Interviewer: The target is the DUF3244 domain-containing protein from Bacteroides eggerthii.

Target sequence: MADTRSSPAILITQDNNIIYIYTDSPIQNIKITVKDETGNLVYSEYITNIYNRYPIFINNAESGIYMINLTINYTFQYYGIFDINE

Starting minibinder: EIRLRPVQAEYENRFAKNEDVRGRKIIYLYQVEDVDAAEVSEEEERELFRLVLPLYEERKAQQ

Co-folded model of the target and the binder:
Amino acid sequence: MADTRSSPAILITQDNNIIYIYTDSPIQNIKITVKDETGNLVYSEYITNIYNRYPIFINNAESGIYMINLTINYTFQYYGIFDINE
Amino acid sequence: EIRLRPVQAEYENRFAKNEDVRGRKIIYLYQVEDVDAAEVSEEEERELFRLVLPLYEERKAQQ
């Protein structure tokens, strides 16, 4: 029987310009945005039905500080900061 | 009004047996409380950046 109390757990890993989004249970709807430190949008994607691992590629990003936002099932929002060198 | 909750320790526990994430660089996540996702404005997002940035810098300095 599924655990109705739990929401998906989210873990984000970084390999240079590649960001991997991991979940431990299926996510029906996820919106992903990445903005630079001045607020300029450098990545935006809306995805349905992800599970396990989803890669996003931040191409042509300048060195600097970025903020990633995840909106899960239109309700749960998460923010994280990372940097890209080079 | 925006409040952030750290969720990372709980979530890392749920991935403790996942071999694919082992050894990878992790981006620390903070969950937004009491804000409807459809209603987050650009002004609120700038406030979130100001709140999260020093937490990121503190964590980075502890490495």
């Amino acid at each position: 029987m599924a655990d109705t109390r739990s929401s998906p757990a989210i873990l984000i890993t970084q390999d240079n310009n590649i960001i991997y989004i991991y979940t431990d249970s299926p996510i029906q709807n996820i919106k992903i945005t990445v903005k630079d430190e001045t607020g300029n949008l450098v990545y935006s994607e809306y995805i349905t039905n992800i599970y396990n691992r989803y890669p996003i590629f931040i191409n042509n990003a300048e060195s600097g500080i970025y903020m990633i936002n995840l909106t899960i099932n239109y309700t749960f929002q998460y923010y994280g900061i990372f940097d890209i060198n080079e | 009004e925006i409040r952030l909750r750290p969720v990372q320790a709980e979530y890392e526990n749920r991935f403790a047996k996942n071999e694919d994430v082992r050894g990878r660089k992790i981006i620390y996540l903070y969950q937004v409380e009491d804000v409807d996702a459809a209603e987050v404005s650009e002004e609120e997002e700038r406030e979130l950046f100001r709140l999260v940035l020093p937490l990121y810098e503190e964590r980075k300095a502890q490495q």

Designer: All structures and effects of sequence changes here are computed predictions, not measurements.

Interviewer: What is the net effect on binding of making Tyr11→Arg and Leu53→Arg in the starting binder?

Designer: A predicted net loss, so the start remains the working design. In the first helix, Tyr11 lies against target Ala9, Ile10 and Tyr78, while arginine keeps only Ile10. In the second, Arg53 trades contact with target Ile65 and Ile81 for a salt bridge to Glu37. Charge probably suits these nonpolar patches poorly, though either substitution could be responsible.

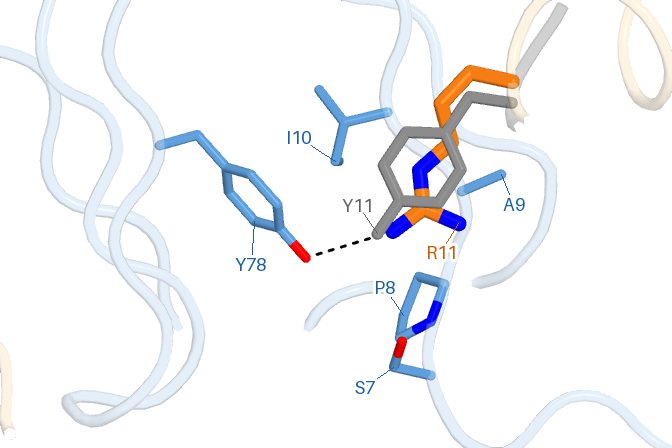
Binder Tyr11→Arg, with the old side chain gray, the new one orange, and target residues including Ala9, Ile10 and Tyr78 blue. Each close-up shows one of several predicted models, with close polar atoms joined by dashes; some don't hold up in repeat predictions, and the text doesn't count them.

Interviewer: Does Arg14→Phe favor or disfavor binding?

Designer: Neither, in the prediction, so arginine stays. This first-helix residue gives up a salt bridge to target Asp24 and a hydrogen bond to the Ser7 backbone. The new ring rests against target Thr23 and Asp24, which may compensate.

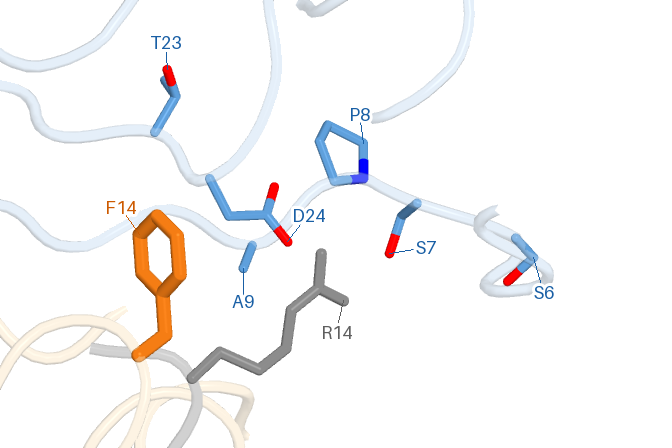
Arg14→Phe beside target Ser7, Ala9, Thr23 and Asp24.

Interviewer: Does Tyr56→Glu weaken binding?

Designer: Yes, it is predicted to. From the second helix, Tyr56 covers target Ile81 and Phe82 and hydrogen-bonds to Asp83. Glutamate only grazes Ile81, and probably also suffers from bringing negative charge near that aspartate.

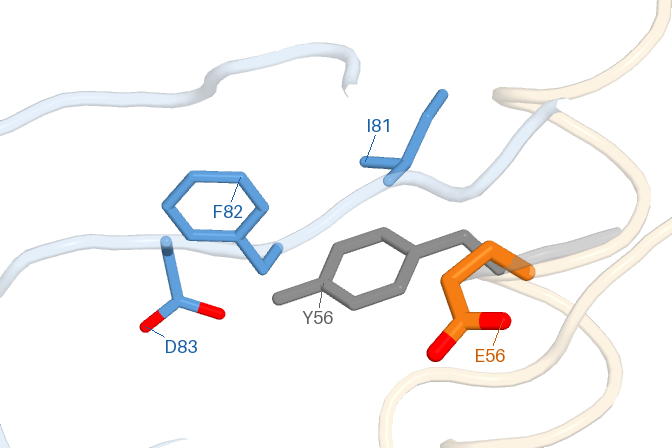
Tyr56→Glu with target Ile81, Phe82 and Asp83.

Interviewer: How does the Leu29→Gly candidate stack up against the working design?

Designer: Far behind it in predicted binding. Leu29, in the long loop between the helices, nestles against Ile10 and Ile12 on a target strand. Glycine loses both and merely brushes target Tyr79. It likely leaves a hydrophobic gap and loosens the loop.

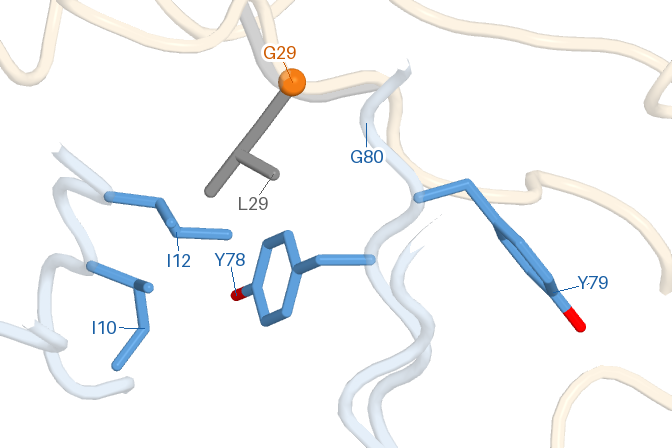
Leu29→Gly with target Ile10, Ile12 and Tyr79.

Interviewer: What is the net effect of Tyr11→Leu?

Designer: A loss in computed binding. Leucine keeps contact with target Ala9 and Ile10 but neither touches nor hydrogen-bonds to Tyr78. Being nonpolar is apparently not enough here, and the ring's size or shape may matter.

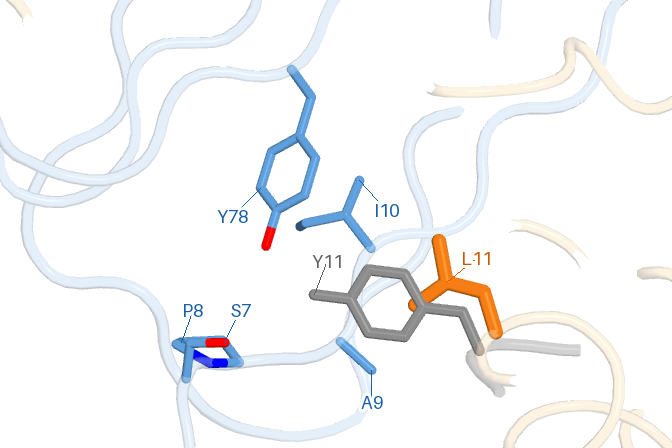
Tyr11→Leu near target Ala9, Ile10 and Tyr78.

Interviewer: Is Val32→Ser favorable or unfavorable for binding?

Designer: It is predicted to be neither, and valine stays. In the loop, Val32 touches target Gln77 and Tyr79 and pairs with the Gln77 backbone. Serine retains only a glancing contact with Tyr79. A new hydrogen bond from binder Gln31 to target Tyr78 may offset that.

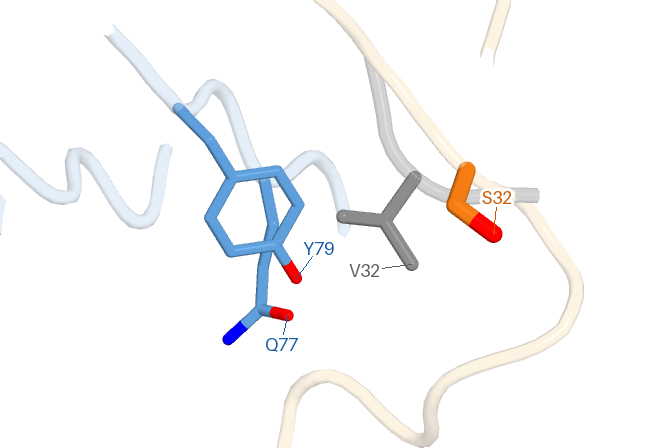
Val32→Ser beside target Gln77 and Tyr79.

Interviewer: Do Leu29→Phe and Leu48→Pro together weaken binding?

Designer: Yes, according to the prediction. Phe29 adds target Leu11 and Tyr78 to its neighbors, and Pro48 adds target Met67 to Tyr79, so more contact need not help. Proline may disturb the second helix, or the larger ring may crowd the loop, but this pair cannot separate the two.

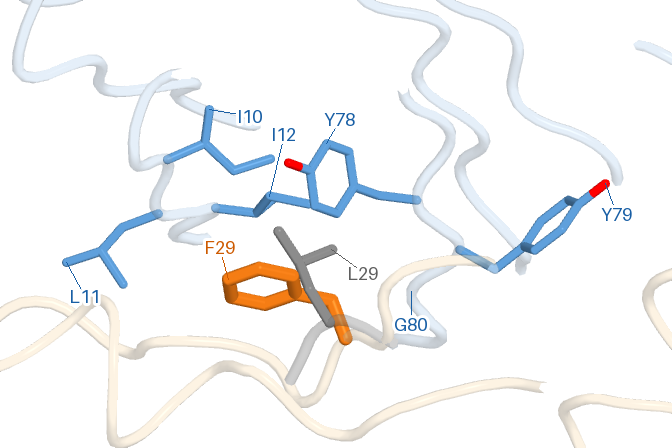
Leu29→Phe among target Ile10, Leu11, Ile12 and Tyr78.

Interviewer: How does Arg14→Asn compare with the working design?

Designer: Roughly level in modelled binding, and it is not kept. Asparagine only skims target Ala9 and Asp24, suggesting that arginine's polar bonds are dispensable. Binder Tyr11 also loses target Tyr78, as it does with Phe14, so that contact alone cannot explain the preference at position 11.

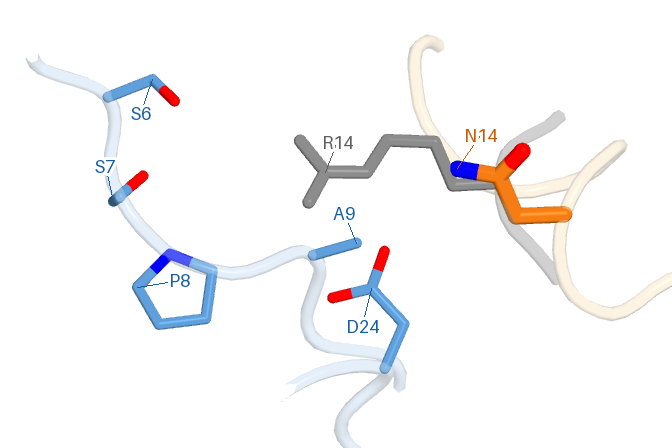
Arg14→Asn near target Ser7, Ala9 and Asp24.

Interviewer: What does Lys25→Ile do to binding overall?

Designer: No net effect is predicted, so lysine stays. This loop position loses its side-chain hydrogen bond to target Gln14 and its salt bridge to Asp83. The backbone hydrogen bond with Gln14 survives and may be what counts.

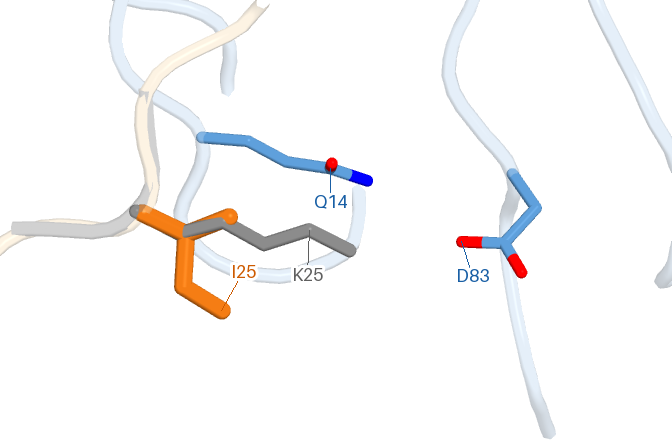
Lys25→Ile with target Gln14 and Asp83.

Interviewer: Does Leu53→Ile favor or disfavor binding?

Designer: It disfavors predicted binding. Leucine reaches target Ile65 and Ile81, whereas isoleucine holds no lasting contact. Both are hydrophobic and equal in size, so branching nearer the backbone probably spoils the fit.

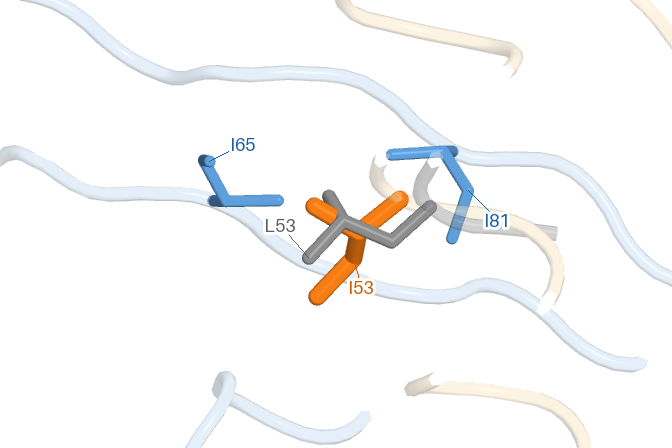
Leu53→Ile with target Ile65 and Ile81.

Interviewer: Does Lys25→Tyr weaken binding?

Designer: No, predicted binding looks unaffected, and the working design stands. Again the side-chain bonds to target Gln14 and Asp83 go while the backbone pairing remains. The position seems to accept quite different side chains.

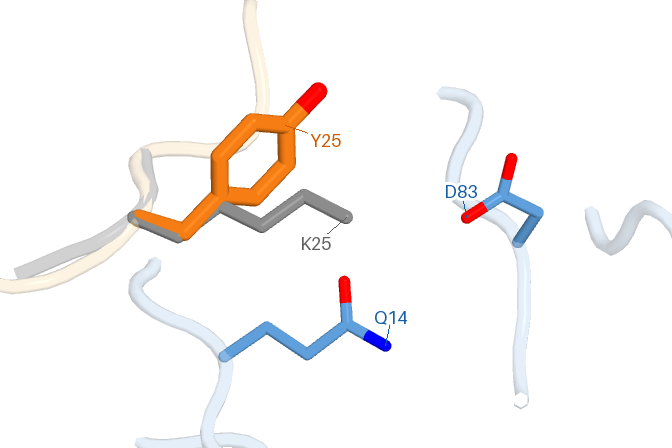
Lys25→Tyr beside target Gln14 and Asp83.

Interviewer: How does Leu48→Ile stack up?

Designer: Ahead in predicted binding, so this candidate becomes the working design. Both side chains lean on target Tyr79 from the second helix. Isoleucine may fit the ring better, but the contacts do not explain the gain.

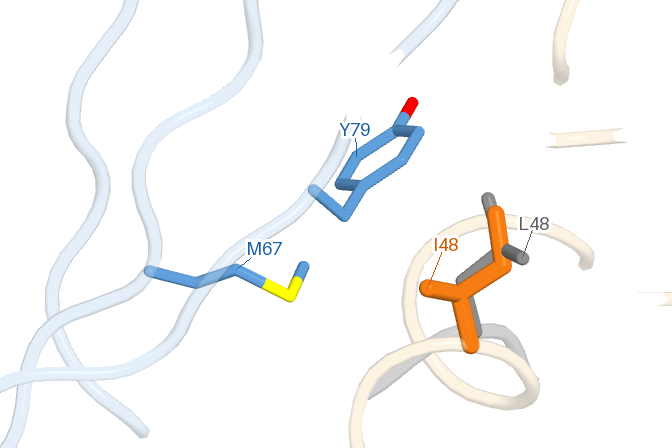
Leu48→Ile near target Met67 and Tyr79.

Interviewer: What is the net effect of Gln31→Ala with Ala38→Gly?

Designer: None is predicted, and neither loop substitution is kept. Ala31 still touches target Tyr78, and position 38 stays at the fringe of target Tyr74 and Gln77. The trimmed atoms seem to contribute little.

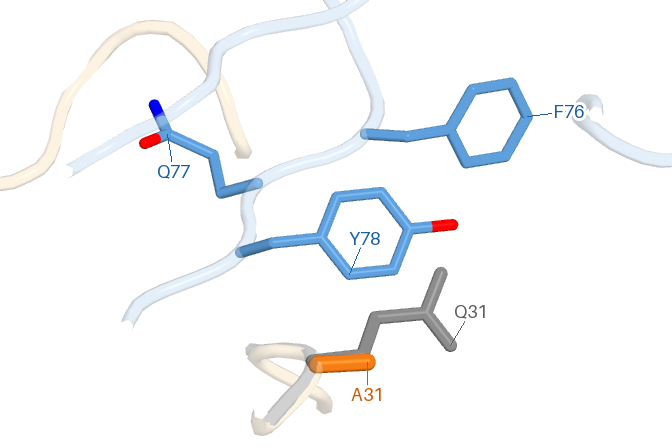
Gln31→Ala with target Phe76, Gln77 and Tyr78.

Interviewer: Do Leu29→Glu and Val35→Glu together help or hinder binding?

Designer: They are predicted to hinder it. Glu29 still lies against target Ile10 and Ile12, while Glu35, further along the loop, loses a faint contact with target Thr75. Placing a charge against two isoleucines is a likely cost, although the pair leaves that unproven.

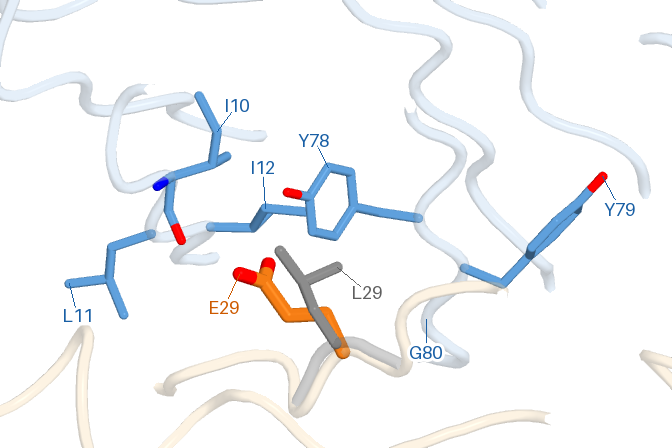
Leu29→Glu among target Ile10, Ile12 and Tyr78.

Interviewer: Does Lys60→Leu weaken binding?

Designer: No, computed binding is about the same, and lysine stays. Leucine, late in the second helix, drops the salt bridge to target Asp83 and finds no replacement. That bridge probably adds little, as is common when water competes for the charges.

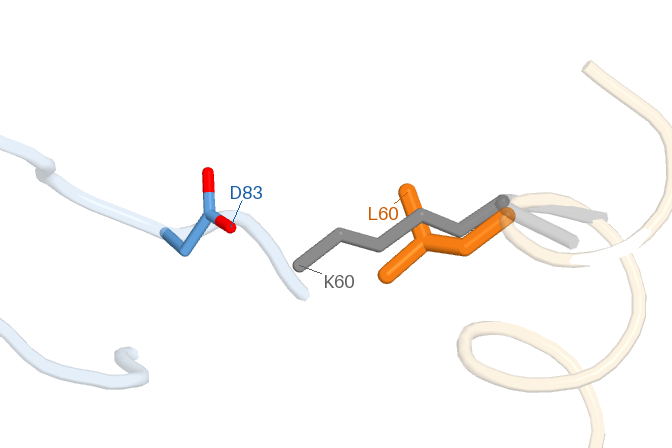
Lys60→Leu with target Asp83.

Interviewer: Where does Tyr11→Phe stand against the working design?

Designer: Ahead of it in predicted binding, and it is carried forward alongside Ile48. The ring still meets target Ala9, Ile10 and Tyr78 without the hydrogen bond, and binder Leu29 now reaches Tyr78 too. Since leucine does worse at position 11, the site appears to prefer an aromatic ring, with no need for a hydroxyl.

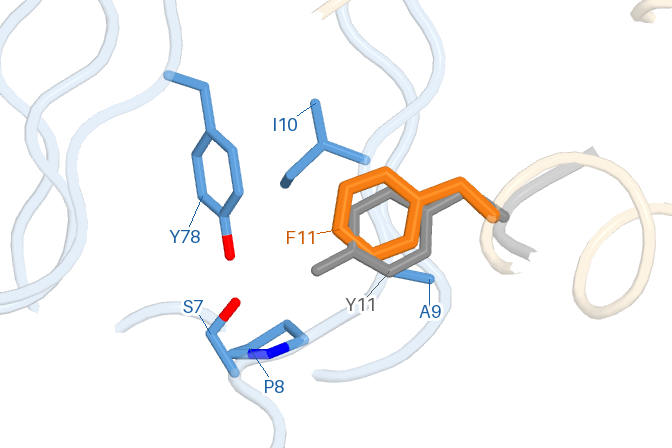
Tyr11→Phe beside target Ala9, Ile10 and Tyr78.

Interviewer: What is the net effect of Lys25→Pro with Gln31→Arg?

Designer: A predicted gain in binding, and both join the working design. Pro25 sheds lysine's side-chain contacts but keeps the backbone bond with target Gln14, and may stiffen the loop. Arg31 stays against target Tyr78 and adds hydrogen bonds to it and Ser7. The backbone of binder Val35 also gains a bond to target Gln77. Neither substitution can be credited alone.

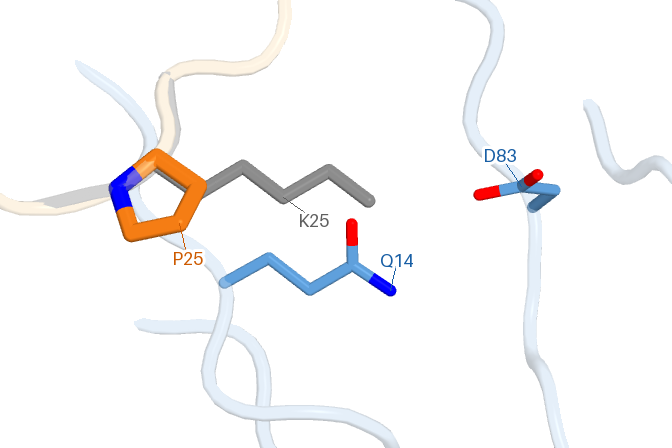
Lys25→Pro with target Gln14 and Asp83.

Interviewer: Do Ala9→Glu and Val40→Ile favor or disfavor binding?

Designer: Together they disfavor it in the prediction. Binder position 9, in the first helix, has no stable target contact either way, while Ile40 in the loop firms up a marginal contact with target Gln77. Binder Ile27, Leu29 and Val35 lose contacts as Val32 and Ala37 gain them, so the loop may shift, but the cause is unclear.

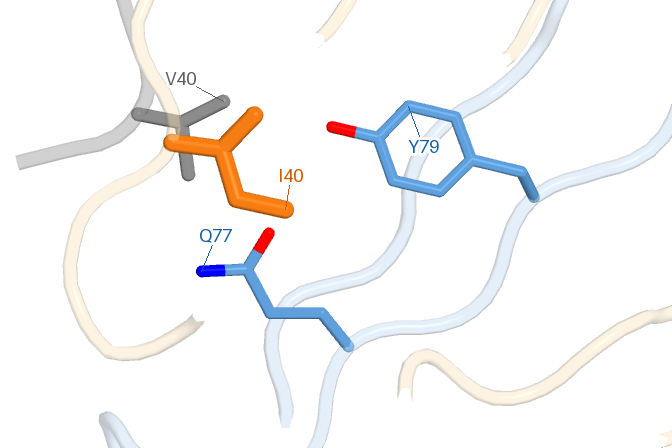
Val40→Ile near target Gln77 and Tyr79.

Interviewer: Does Glu57→Leu weaken binding?

Designer: Yes, predicted binding falls, so glutamate stays. Neither residue engages the target steadily from this spot in the second helix, so direct contacts offer no explanation. Some loop contacts rearrange, suggesting an indirect effect.

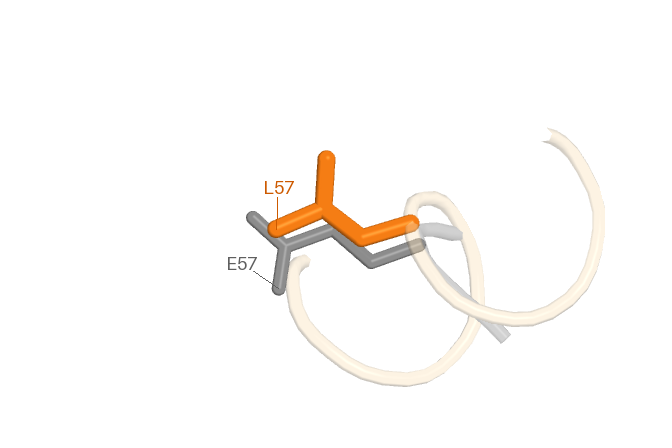
Glu57→Leu, with no target residue close enough to be drawn.

Interviewer: Which design is best overall?

Designer: The one carrying Tyr11→Phe, Lys25→Pro, Gln31→Arg and Leu48→Ile. Its predicted binding is far better than the starting design's, and its interface is modelled with confidence.

Final sequence: EIRLRPVQAEFENRFAKNEDVRGRPIIYLYRVEDVDAAEVSEEEEREIFRLVLPLYEERKAQQ

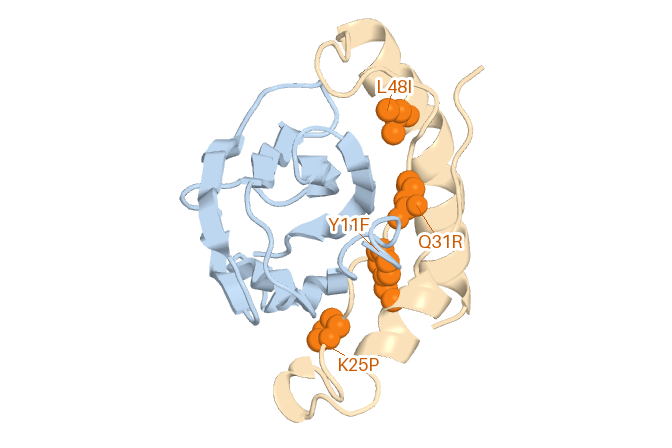
The whole final complex, with the target pale blue, the binder pale orange and side chains that differ from the start as orange spheres.

Interviewer: What does this target want from a binder?

Designer: The predictions favor well-fitted nonpolar side chains over its strands. That means phenylalanine at binder position 11 and leucine at 29 around target Ile10, isoleucine at 48 on target Tyr79, leucine at 53 against target Ile65 and Ile81, and tyrosine at 56 spanning target Ile81 and Asp83. Binder Phe15, Ile27 and Phe49 also make broad contacts, though no candidate varies them.

The modelled loop pairs its backbone with target Ile12, Gln14, Gln77 and Tyr79, and binder Pro25 and Arg31 are favored as a pair. Salt bridges from binder positions 14, 25 and 60 appear optional. The predictions argue against removing the side chain at 29, changing the branching at 53 or putting charge on the hydrophobic patches, and less certainly against proline in the second helix. They also caution against assuming that a residue away from the target, such as binder Glu57, is free to change.